# Tuning a minibinder against a DUF6508 domain-containing protein

The surface covered by this binder is a patch of helices and loops, bordered by a short strand, on a DUF6508 domain-containing protein from Acetobacteraceae. Aromatic rings lie there among arginines and acidic side chains. The 78-residue minibinder meets the patch with its N-terminal loop and its first and third helices.

Target sequence: MTETIGPFNAQQLNALAQFLPEFEAPNFGPGMMSPMSPNADGSVSFPYAALSDKAGAFVTAAYENGWVVGHFDWPAWSSTAVARRLRSDESAIAEATLEELARLLTVLIRQERFAEGTLLDAFKAGLILRIIRRIDTLAQAGREGLYGHGNNERN

Starting binder: MRSFAFFRFGGGITPEDLDEVIFDLERLKKHANDPDRQVIQALIEQLKAIRDSGNISSIEEALRYVFRIMSRMFRRRR

Backbone model:
């Protein structure tokens, strides 16, 4: 079965773009790693990532709006030159297609289950914010070009 | 504050969550070394057995165990 990514309609774009003001706010916190702690029986509870309510809501929105791709070999794609460049080069995100952004979000979200803390790192490094900014830019461009026919748009 | 790693906000475990984790483990197994591959295969078999049994009350504990084991593997591979 082949992965299907997009097309993304305005609702799907805005579902993530709406987080931009919250994530740009100076008091925004994406969450924290729970510390390693001993249990009463002498075993140790390992650290886990605990997202803030706002960061969690973003992940839920990503799942609900098609940004987490279901039949996609994200471990293989994550190791490609394209994926590495998207994570490391701000200009790559600024020029990324919606499909590339969905693949990257899928990697960041799906891998967290198996490598706790890596999604928090992506928030802290500003990667999530850059992705949202790019989505917002594309949402605006789509409204002006593709859907700029309604009275809600200032034609 | 809520642990994200296991479940989506707003609900409990869904059948889609379990299938998604199994799919991801199959992909992660493909790239693992031989000892880790054997462990991942055992985890996949356990999750499939729970899914096939329909025992919803056991799914969350099983997923937490799987994620704990996998995070430990990730740390060792640094």
């Amino acid at each position: 079965m082949t992965e299907t990514i997009g097309p993304f309609n305005a609702q799907q774009l805005n579902a993530l773009a709406q987080f931009l003001p919250e994530f740009e706010a100076p008091n925004f916190g994406p969450g924290m790693m729970s510390p390693m702690s001993p249990n009463a029986d002498g075993s140790v509870s390992f650290p886990y990532a605990a997202l803030s309510d706002k960061a969690g809501a973003f992940v839920t929105a990503a799942y609900e709006n098609g940004w987490v791709v279901g039949h996609f070999d994200w471990p293989a794609w994550s190791s490609t030159a394209v994926a590495r460049r998207l994570r490391s080069d701000e200009s790559a995100i600024a020029e990324a297609t919606l499909e590339e952004l969905a693949r990257l979000l899928t990697v960041l979200i799906r891998q967290e289950r198996f490598a706790e803390g890596t999604l928090l790192d992506a928030f802290k490094a500003g990667l999530i914010l850059r992705i949202i900014r790019r989505i917002d830019t594309l949402a605006q461009a789509g409204r002006e070009g593709l859907y700029g026919h309604g009275n809600n748009e200032r034609n | 504050m809520r642990s994200f790693a296991f479940f989506r906000f707003g609900g409990g475990i869904t059948p889609e969550d379990l299938d998604e984790v199994i799919f991801d483990l199959e992909r992660l197994k493909k790239h693992a070394n031989d000892p880790d591959r054997q462990v991942i295969q055992a985890l996949i078999e356990q999750l499939k057995a729970i899914r096939d049994s329909g025992n919803i009350s056991s799914i969350e504990e099983a997923l937490r165990y799987v994620f704990r084991i996998m995070s430990r593997m990730f740390r060792r591979r640094r």

All structures and outcomes here are computed predictions, untested by experiment. Each mutant is made from, and compared with, the current lead, which at first is the starting binder.

## S3E/E20A

The S3E/E20A mutant shows a large loss of predicted affinity and cannot be placed reliably on the target. In the lead, loop residue S3 rests against target Y48. Binder E20, in helix 1, hydrogen-bonds to target Y63 and forms salt bridges with target R110 and R113. Alanine can make none of these bonds, which plausibly explains the loss, although S3E may contribute.

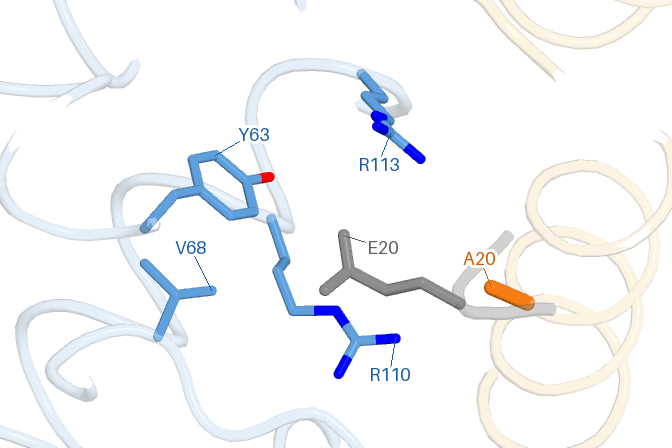
The E20A swap, with the old side chain in gray, the new one in orange, and target Y63, V68, R110 and R113 in blue. In every panel, a dashed line is a polar contact in that particular model; the text counts only contacts that most of the models share.

## L28K

With L28K, predicted binding moves sharply downward. The helix 1 leucine nestles against target P75 and F114, whereas the mutant has no dependable bound arrangement. Lysine probably fits poorly because burying its charge between a proline and an aromatic ring means stripping away water.

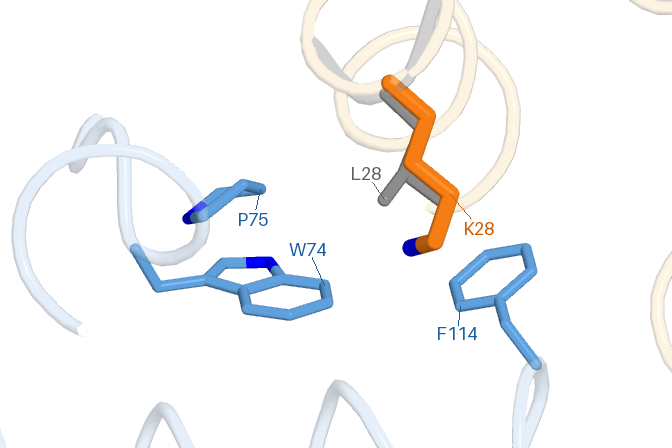
L28K, overlaid on the lead's pose, beside target W74, P75 and F114.

## R27H

R27H is likely a wash for binding. Histidine at this helix 1 position lies against target D73 and P75, as arginine does, suggesting that the contact does not require a long, charged side chain. Elsewhere, binder M1 loses touch with target L51 and S52. The lead keeps R27.

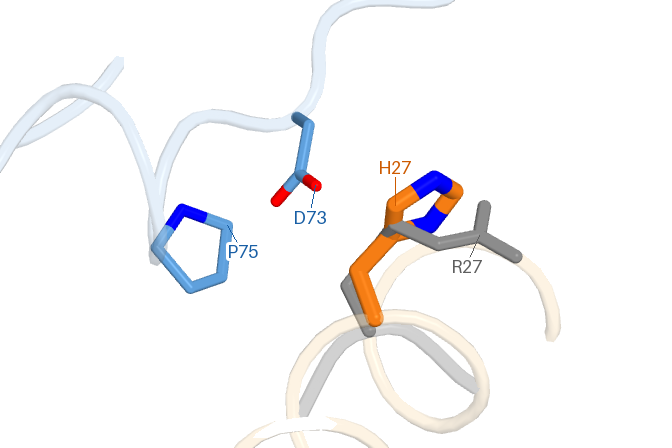
R27H beside target D73 and P75.

## F4L/L28N

The F4L/L28N mutant is predicted to be a far weaker binder than the current lead, and no convincing complex emerges. Binder F4 had reached from the loop to target L51, V59, I109, E112 and L119, while binder L28 covered target P75 and F114. A polar asparagine on that nonpolar patch may pose a problem similar to lysine's, but the two swaps cannot be separated here.

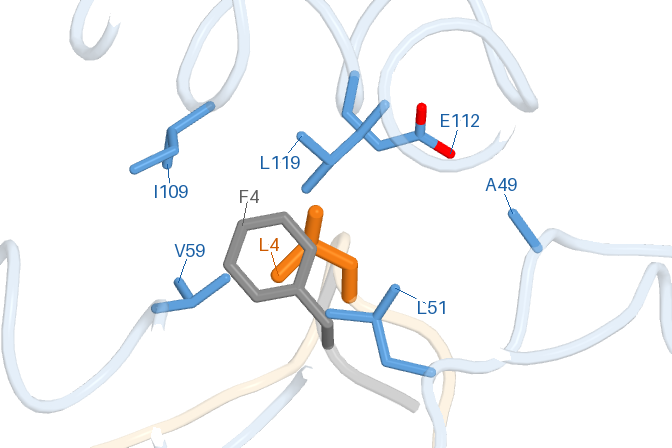
F4L among target A49, L51, V59, I109, E112 and L119.

## M1S/E20D

Predicted affinity for M1S/E20D goes down. The binder's terminal methionine touches target G31, M32, A50, L51 and S52, whereas serine finds no lasting partner. Binder D20 only grazes target R110, giving up glutamate's hydrogen bond and salt bridges. The binder also shifts, and its loop loses contact with target Y48, L51 and V59. Aspartate keeps the charge but may be too short, though either swap could contribute.

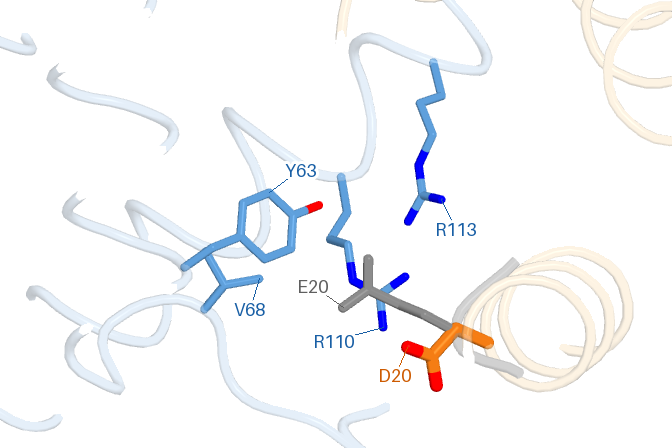
E20D with target Y63, V68, R110 and R113.

## L25D

L25D brings a large loss of predicted affinity. The helix 1 leucine leans on target F114, and with aspartate the binder's placement becomes uncertain. A carboxylate is presumably a poor substitute for hydrocarbon beside this ring.

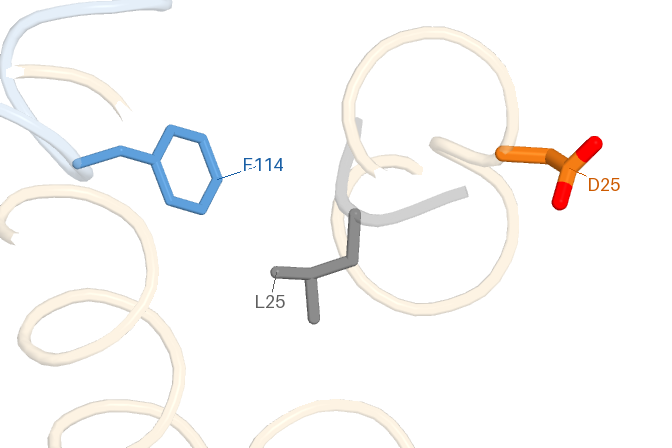
L25D, overlaid on the lead's pose, next to target F114.

## S71N

With S71N, predicted binding moves upward. The helix 3 serine merely brushes target residues R113 to E116. Asparagine hydrogen-bonds to the backbone of target R113, A115 and E116 and fits against F114 and E116, while binder F74 gains contact with target F114. The longer amide, both donor and acceptor, appears to engage backbone groups that serine misses. This mutant becomes the current lead.

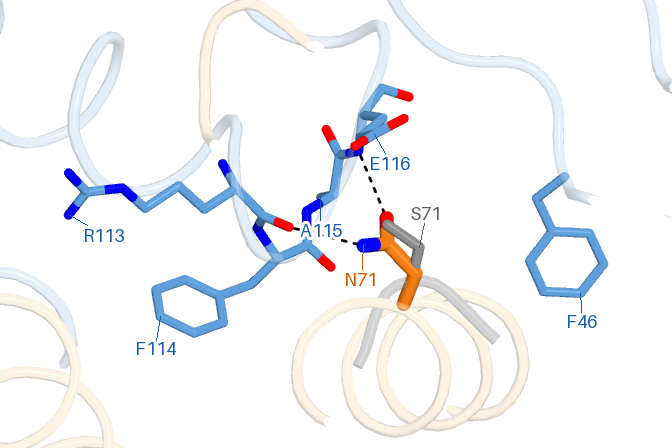
S71N with target F46, R113, F114, A115 and E116.

## N71T

N71T is expected to make little difference to binding. Threonine keeps a hydrogen bond to the backbone of target E116, and its own backbone bonds to that of target F114. Binder L28 gains contact with target W74, and binder F74 trades target F114 for T118. The new contacts may offset those lost. The lead retains N71.

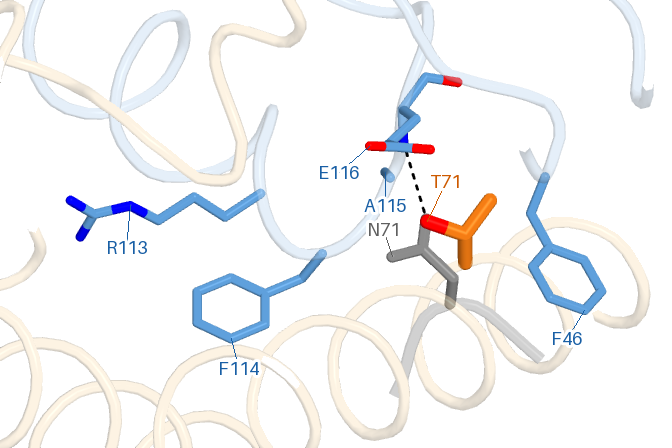
N71T with target F46 and R113 through E116.

## L25K/F74Y

L25K/F74Y is modelled as a much weaker binder than the current lead, with no trustworthy docking geometry. Binder L25 in helix 1 and F74 in helix 3 both contact target F114 in the lead. Together with L25D, this suggests that position 25 tolerates neither charge, although the added tyrosine hydroxyl could also matter.

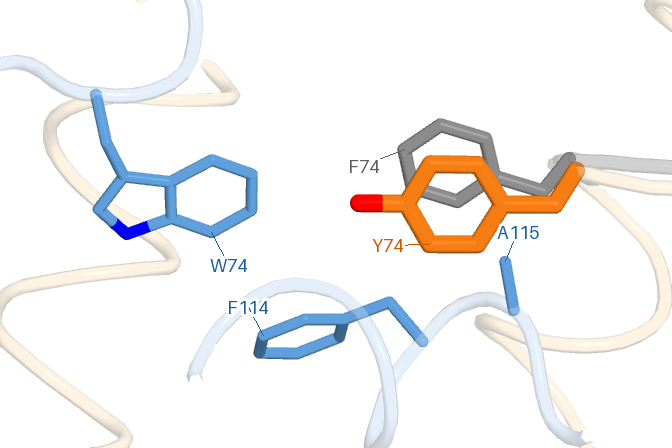
F74Y, overlaid on the lead's pose, near target W74, F114 and A115.

## R8F

Predicted affinity for R8F falls steeply. The loop arginine rests on target Y63, close to the like charge of target R113. Phenylalanine contacts target E112 and R113, and its backbone hydrogen-bonds to Y63 and R113. The binder shifts: its F7 and F9 gain contacts, but S3 leaves target Y48 and F4 leaves target L51 and V59. Rearranging the loop may cost more than relieving the repulsion gains.

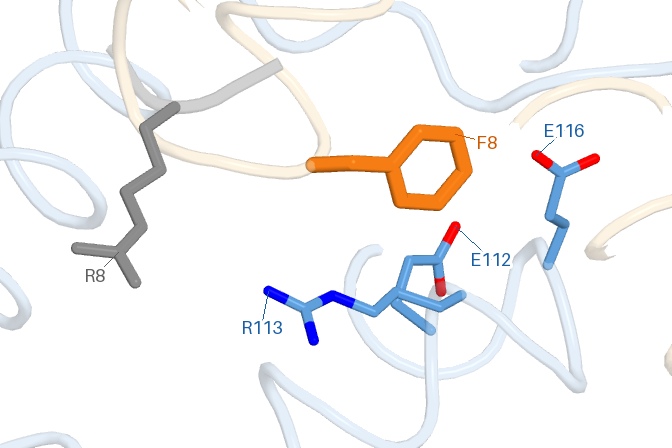
R8F, with the old binder overlaid on the new pose, near target E112, R113 and E116.

## F23N/L28F

F23N/L28F gives a loss of predicted affinity. Binder F23, in helix 1, lies against target H71 and F72, while asparagine makes no stable contact. Binder F28 keeps target P75 and F114 and adds W74, but binder L25 loses target F114 and binder E20 loses its hydrogen bond to target Y63. Either the missing ring or the added bulk could be unsettling the helix.

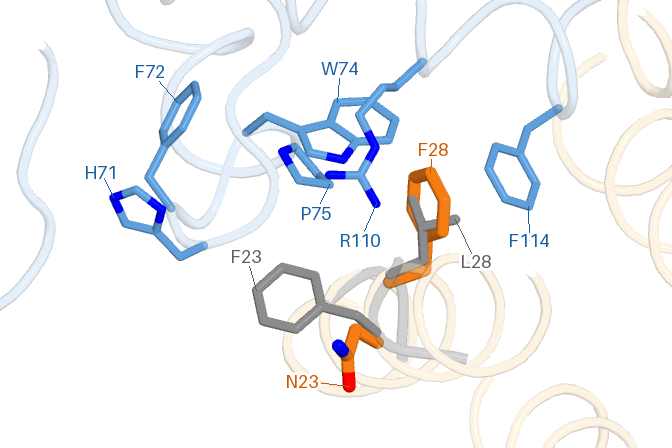
F23N and L28F with target H71, F72, W74, P75, R110 and F114.

## H31W

With H31W, predicted binding shows no clear movement. The helix 1 histidine touches target A76. Tryptophan also reaches target P75 and S79, and binder L28 picks up target W74. The contacts do not explain why this extra coverage brings no benefit, and H31 stays.

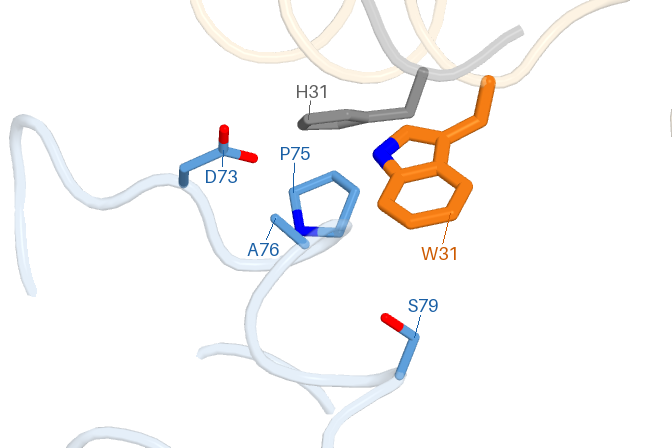
H31W near target D73, P75, A76 and S79.

## F23L/N71D

F23L/N71D is a predicted setback. Binder L23 gives up target H71 and F72 and only skims G70. Binder D71 still bonds to the backbone of target E116, but no longer to R113 or A115, perhaps because a carboxylate cannot donate hydrogen bonds. As with F23N/L28F, binder E20 loses its bond to target Y63 and binder R27 approaches the like charge of target R110, hinting that F23 helps seat helix 1.

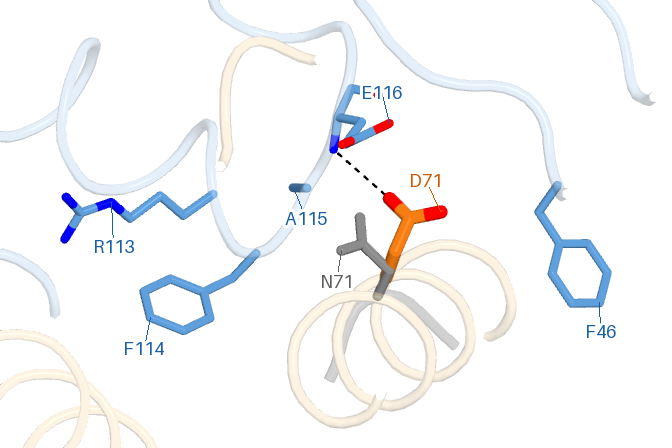
N71D with target F46 and R113 through E116.

## R68M/N71K

R68M/N71K is computed to be a weaker binder than the current lead. In helix 3, R68 has only a glancing contact with target F46, and methionine holds none. Binder K71 forms a salt bridge with target E116 but lacks asparagine's hydrogen bonds to the target backbone. The charge pair seems an inadequate replacement, though R68M may share responsibility.

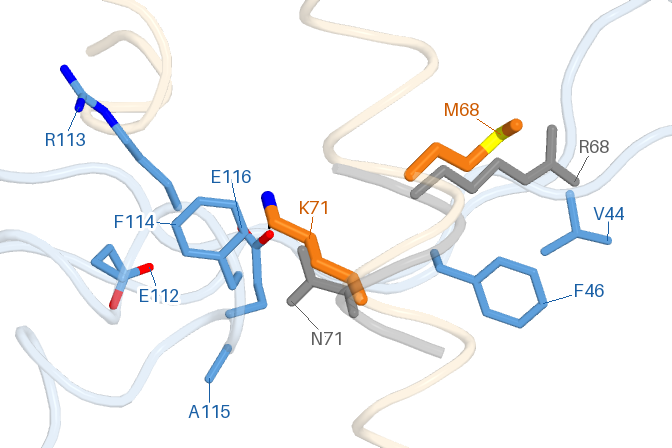
R68M and N71K with target V44, F46 and E112 through E116.

## M1S/F74H

Predicted affinity for M1S/F74H goes up. In the lead, binder M1 scarcely reaches target Y48, so serine sacrifices little by making no steady contact. Binder H74 sits against target A115, where phenylalanine met F114. These small changes do not clearly explain the gain, and neither swap can be credited alone. Both pass into the current lead.

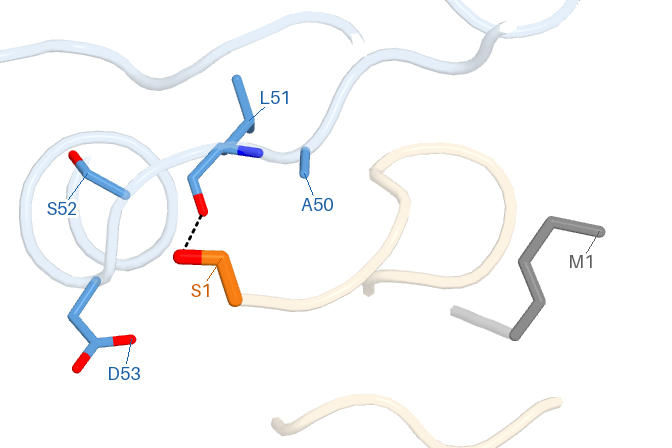
M1S, with the old binder overlaid on the new pose, near target A50, L51, S52 and D53.

## F4L/E20D

F4L/E20D shows a loss of predicted affinity. Binder L4 keeps target L51, loses V59, and adds E112, L119 and a backbone hydrogen bond with A49. Binder D20 hardly reaches target R110 and R113 and loses the bond to Y63. As in M1S/E20D, the shorter acid is a likely cause, though it is never tested alone.

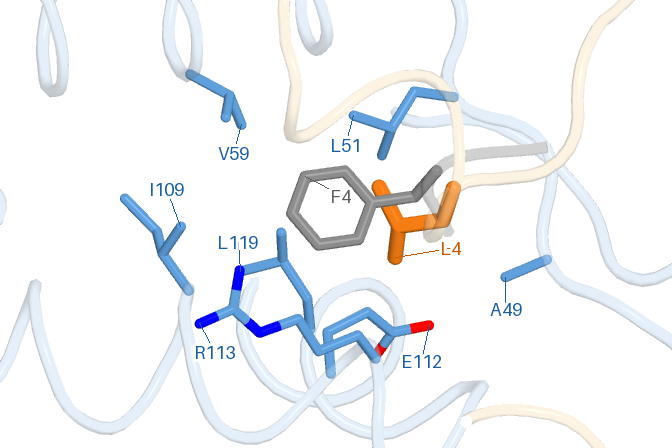
F4L among target A49, L51, V59, I109, E112, R113 and L119.

## The resulting design

The best design carries M1S/S71N/F74H. It is predicted to bind far better than the starting binder, with a confidently modelled interface.

Final binder: SRSFAFFRFGGGITPEDLDEVIFDLERLKKHANDPDRQVIQALIEQLKAIRDSGNISSIEEALRYVFRIMNRMHRRRR

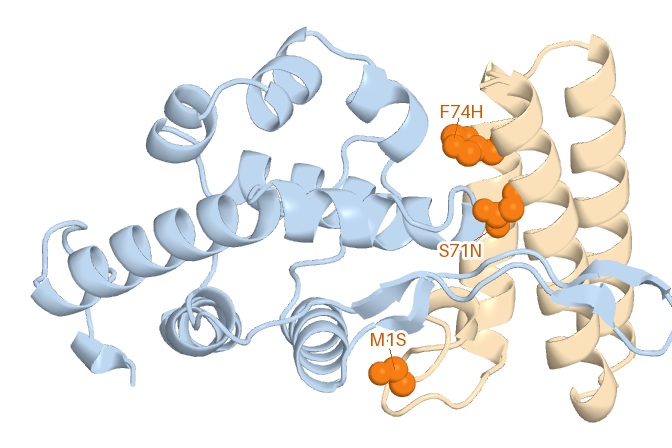
The final complex, with the target in pale blue, the binder in pale orange, and side chains that differ from the start as orange spheres.

## What this target wants from a binder

The predictions favor nonpolar side chains around target F114, supplied by binder L25, L28, F67 and M70. Beside them, acids meet the target's arginines: binder D17 pairs with R113, D24 with R110, and E20 with both. Position 20 appears to need glutamate's reach, and position 23 an aromatic ring against target H71 and F72.

At binder position 71, the predictions favor a neutral residue that hydrogen-bonds to the target backbone, with asparagine and threonine about equal. Binder S1 and H74 are favored as a pair, while position 27 tolerates histidine and position 31 tryptophan.

The changes to avoid are charge at binder positions 25 and 28, a shorter side chain at 20, and probably charge at 71. Loop swaps that draw binder S3 and F4 away from target Y48, L51 and V59 are also disfavored, even when they create new contacts.